Designing a minibinder against an insect glutaredoxin-2

The site on mitochondrial glutaredoxin-2 from Neoptera poses a problem of mixed chemistry. A loop and a helix present isoleucine, proline, valine and methionine, while lysine, aspartate and glutamate lie nearby. A binder has to cover nonpolar surface without stranding charged groups away from water.

Target sequence: MGSLSSRRIPSPTQVMAATQFVKDAIAHDPIVIFSKSDCGYCQMAKECFDKLKATYKSIDLDKREDMDDIQDALEGITGARSVPRVFVNGVFIGGGSDVRKMSQNGKLEELLKK

Starting binder, 81 residues: NLLRKYPRRERRAFRFYRRRLRRAIRRMRRQGGLGPITEEDVEGLEEFVLENMKSFEDMTDEEFLAYMEEALIAIRAMRAQ

All structures and outcomes here were computed, so each ranking reflects a predicted interface and not a laboratory measurement.

At the start, binder F48 in helix 2 lay against target P12, V15 and M16, while binder E51 and K54 formed salt bridges with target K23 and E75. Binder helix 3 covered the target from I9 to P12, along with M16. Each new design was compared with the working design, the best one up to that point. Substitutions always refer to the binder.

1. F48→I/A66→N ranked far worse and was discarded. F48 had covered target P12, V15 and M16, whereas A66 in helix 3 had no stable contact. The variant could not be placed on the target with confidence. Losing a broad aromatic ring is a plausible cause, although asparagine, a poorer helix former than alanine, may have contributed.

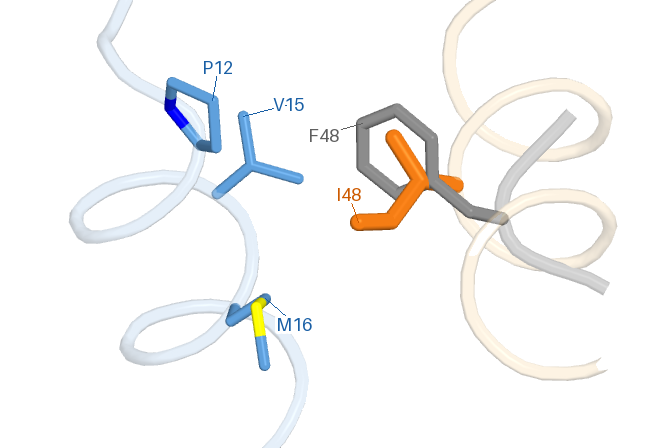
F48→I beside target P12, V15 and M16, with the old side chain gray, the new one orange and target residues blue, as in all the close-ups. These views use one predicted model apiece and draw its polar contacts as dashes; the text counts only contacts that most of the models share.

2. M78→F left the ranking about the same and was not kept. Near the end of helix 3, methionine had touched target M16, and phenylalanine reached target Q20 as well. Binder A74 meanwhile traded target M16 for P12, so contacts were partly just redistributed.

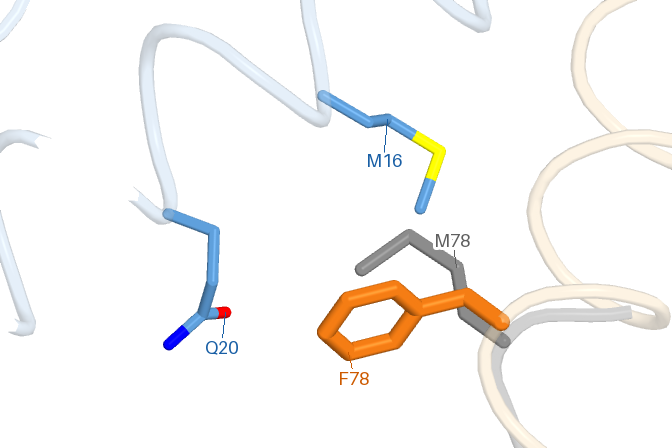
M78→F with target M16 and Q20.

3. E10→Y/E51→L ranked better and became the working design. Position 51 in helix 2 gave up its salt bridge with target K23 and settled against target G76 and I77. In helix 1, Y10 grazed target G76 where glutamate had made no lasting contact, and binder A74 gained target P12. Burying nonpolar surface may have been worth more than an exposed ion pair, but neither substitution was tested alone.

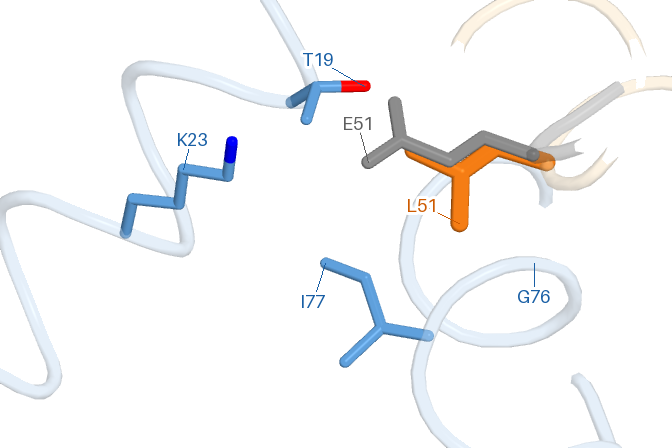
E51→L with target T19, K23, G76 and I77.

4. R19→P/S55→Y improved the ranking again and was carried forward. Serine 55 in helix 2 had only brushed target I9, but tyrosine lay against target I9 and P10 and hydrogen-bonded to target D72. A ring tipped with a hydroxyl suits such a boundary between nonpolar and charged surface. The binder also shifted, and its K54 gained a salt bridge with target D72. Position 19 in helix 1 had no stable contact either way, though proline could have altered that helix, so the credit cannot be divided.

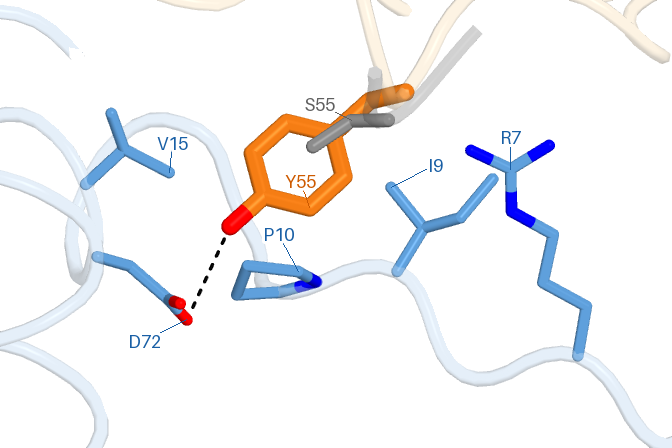
S55→Y with target R7, I9, P10, V15 and D72.

5. With E70→I, the design ranked far worse and was dropped. Both side chains rested on target P12 from helix 3, so the contacts did not explain the loss. Isoleucine's branched shape may have fitted poorly, or the glutamate's charge may have mattered.

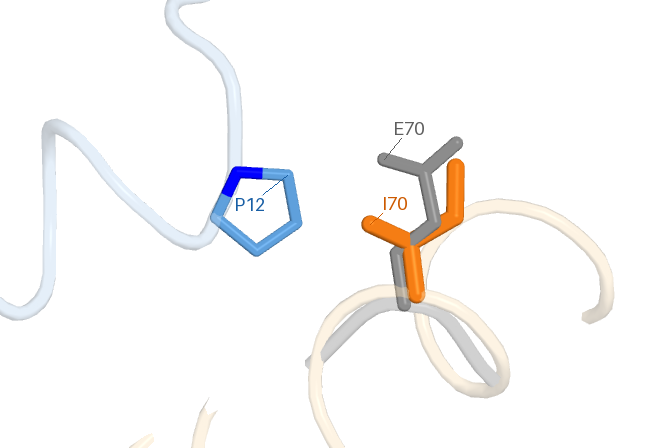
E70→I with target P12.

6. Y6→K/Y10→K made no appreciable difference, and both tyrosines stayed. Y6, in a loop, had lightly touched target G76 and I77, while K6 hydrogen-bonded to the backbone of target I77. Y10 had by now been lying on target G76 and bonding to the backbone of target E75, and K10 kept only the bond. The binder shifted as well. This edge apparently accepted either kind of hydrogen-bond donor.

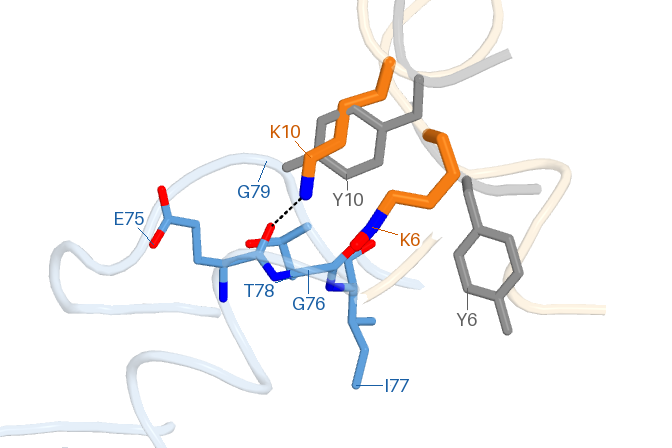
Y6→K/Y10→K with target E75, G76, I77, T78 and G79.

7. E70→M/A74→W ranked far worse and was rejected. Both original helix 3 residues had sat against target P12, and the variant had no reliable predicted placement. Tryptophan may have been too bulky for a space that alanine filled, but design 5 had shown that changing E70 could be costly by itself.

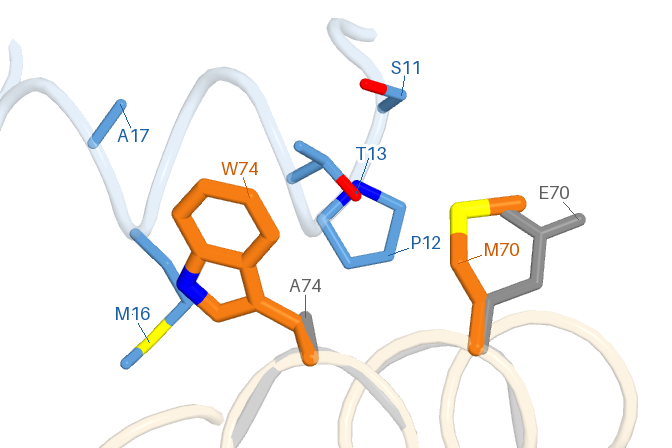
E70→M/A74→W laid onto the earlier design's pose, with target S11, P12, T13, M16 and A17.

8. A far worse ranking followed F56→S, so phenylalanine was retained. Neither residue at this helix 2 position touched the target consistently, and the one new contact, between binder N52 and target V15, did not account for the drop. The ring may have supported the binder's own fold, holding its contact residues in place.

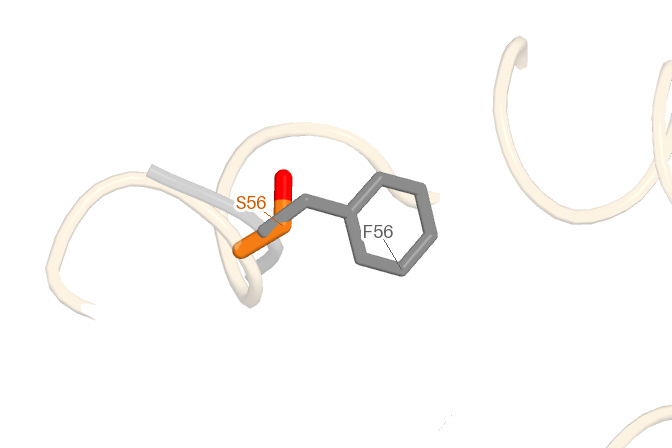
F56→S, with no target residue close enough to be drawn.

9. L51→M ranked worse, and leucine stayed. Both side chains met target I77, so the difference was not one of contact partners. Compact leucine may have fitted more snugly than the longer, more flexible methionine.

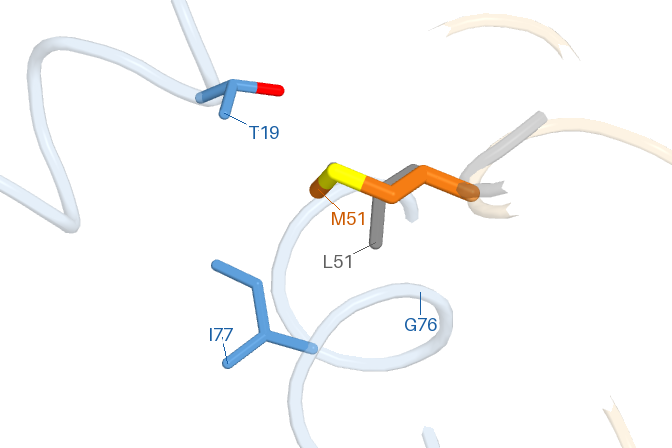
L51→M with target T19, G76 and I77.

10. Y67→M ranked far worse and was set aside. From helix 3, tyrosine had covered target I9 and P12 and hydrogen-bonded to the backbone of target P10. Methionine kept only the P12 contact, and binder M59 also lost its hold on target I9. The ring and hydroxyl together seem to have secured the target's loop.

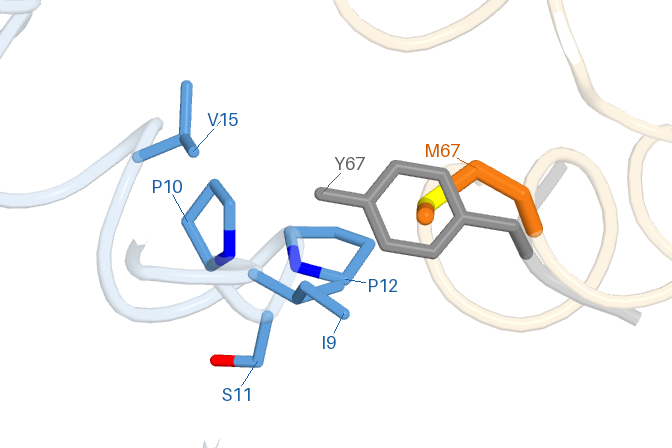
Y67→M with target I9, P10, S11, P12 and V15.

11. The design carrying Y10→E/E47→A also ranked far worse and was abandoned. Y10's contacts with target E75 and G76 disappeared, as did the salt bridge that E47 in helix 2 had been making with target K23. Unlike tyrosine or lysine, a charged glutamate cannot donate a hydrogen bond to a backbone carbonyl, and it might be repelled by target E75. Either substitution could have driven the decline.

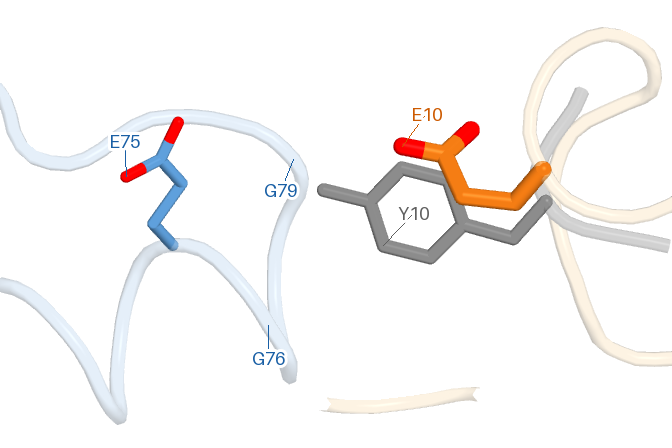
Y10→E with target E75, G76 and G79.

12. L2→S/E47→D ranked worse and was not adopted. Loop position 2 had no stable target contact before or after. Aspartate preserved the charge at 47 but lost the salt bridge to target K23, probably because it is one carbon shorter. An indirect effect of S2 could not be excluded.

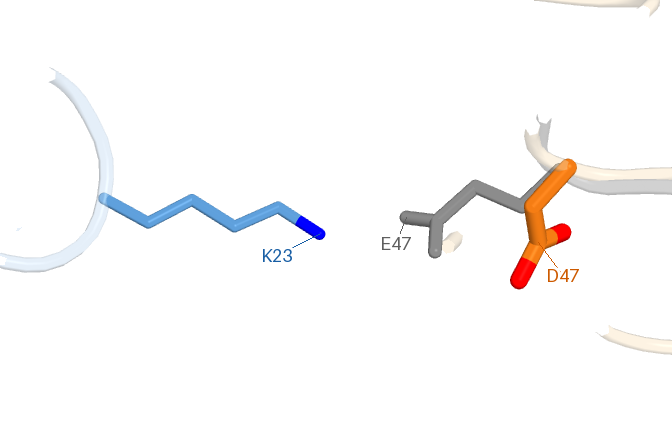
E47→D with target K23.

13. M78→F, tried on the current working design, ranked better and was kept. Methionine had been touching target M16 and Q20, and phenylalanine added target A17. Binder A74 gained target M16, and binder Y6 rested on target I77. The same substitution had been neutral in design 2, which suggests that the intervening changes had positioned helix 3 to make use of the ring.

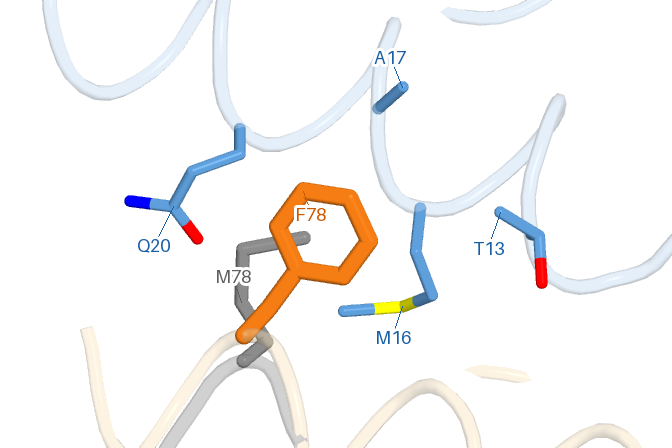
M78→F with target T13, M16, A17 and Q20.

14. K54→Y/Y55→W ranked far worse, leaving the working design unchanged. Salt bridges from K54 to target D72 and E75 gave way to simple contact with E75. W55 still covered target I9 and P10, but touched target D72 without a hydrogen bond. Binder L51 also lost target G76, and binder A74 lost target M16. Together the two rings probably crowded the target's carboxylates while depriving them of polar partners.

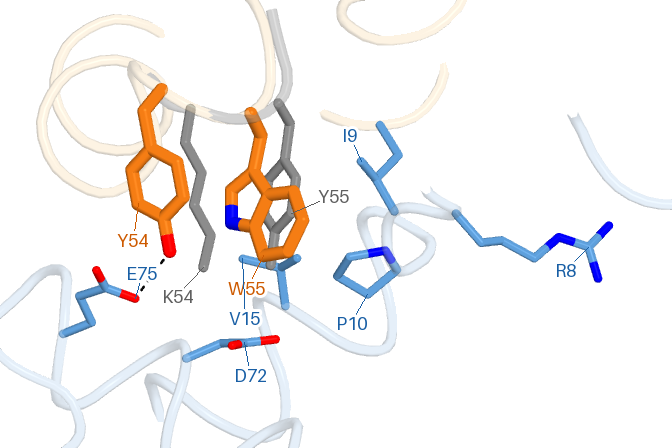
K54→Y/Y55→W with target R8, I9, P10, V15, D72 and E75.

15. The ranking hardly moved with L50→V/E57→V, and neither substitution was kept. Position 50 in helix 2 and position 57 in the following loop made no lasting target contact in either form, consistent with the neutral result.

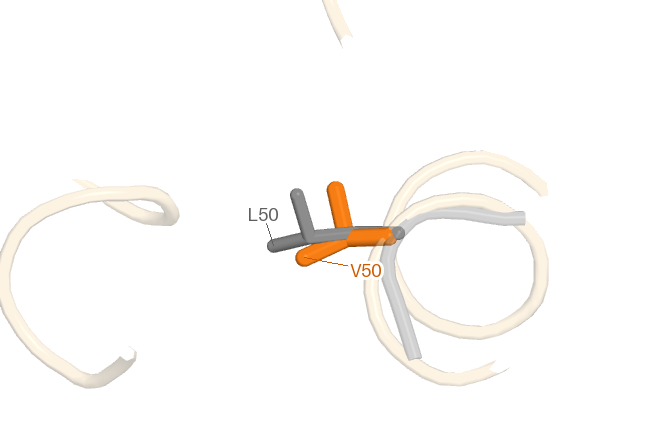
L50→V, with no target residue near enough to be shown.

16. E57→V alone likewise ranked about the same and was left out. Again neither side chain engaged the target, which made it unlikely that design 15 had concealed two large opposing effects.

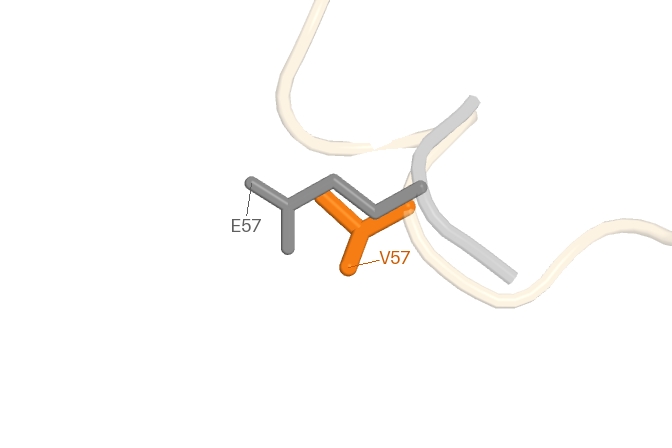
E57→V, with no target residue within drawing range.

17. Y67→H/E70→R ranked far worse and was discarded. The original pair had flanked target P12, with Y67 also reaching target I9 and the P10 backbone, but the variant yielded no trustworthy arrangement of the complex. Histidine lacks tyrosine's reach and arginine reverses glutamate's charge. Both positions had already proved sensitive alone, so either could have been responsible.

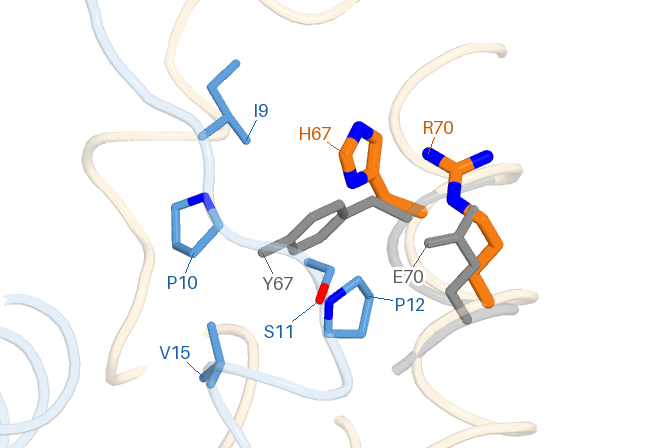
Y67→H/E70→R with target I9, P10, S11, P12 and V15.

The best design overall was design 13, which carried E10→Y/R19→P/E51→L/S55→Y/M78→F. It ranked far better than the starting binder, and its interface was predicted with confidence.

Final binder: NLLRKYPRRYRRAFRFYRPRLRRAIRRMRRQGGLGPITEEDVEGLEEFVLLNMKYFEDMTDEEFLAYMEEALIAIRAFRAQ

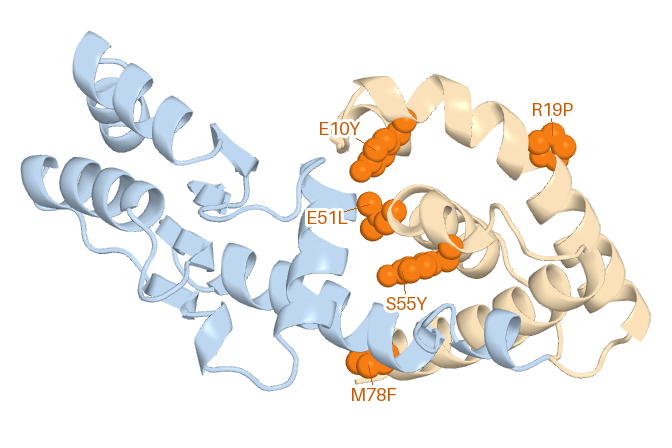
The whole final complex, with the target pale blue, the binder pale orange and the side chains that differ from the start as orange spheres.

The predictions favored close nonpolar coverage of the target from I9 to A17. On the binder, this meant aromatic rings at 48 and 78, small alanines at 71 and 74, and tyrosines at 55 and 67 that both covered the target's loop and made hydrogen bonds. Leucine at 51 suited target G76 and I77 better than methionine did. Around the rim, the favored binder residues were glutamate at 47 for target K23, lysine at 54 for target D72 and E75, and a hydrogen-bond donor at 10 for the target backbone at E75. Several of these preferences rest on paired substitutions and are therefore less certain.

The predictions argued against replacing binder Y67 or E70, shortening E47, or putting bulky rings at 74 or in place of the polar partners of target D72 and E75. They also favored keeping binder F56, which mattered without any stable target contact.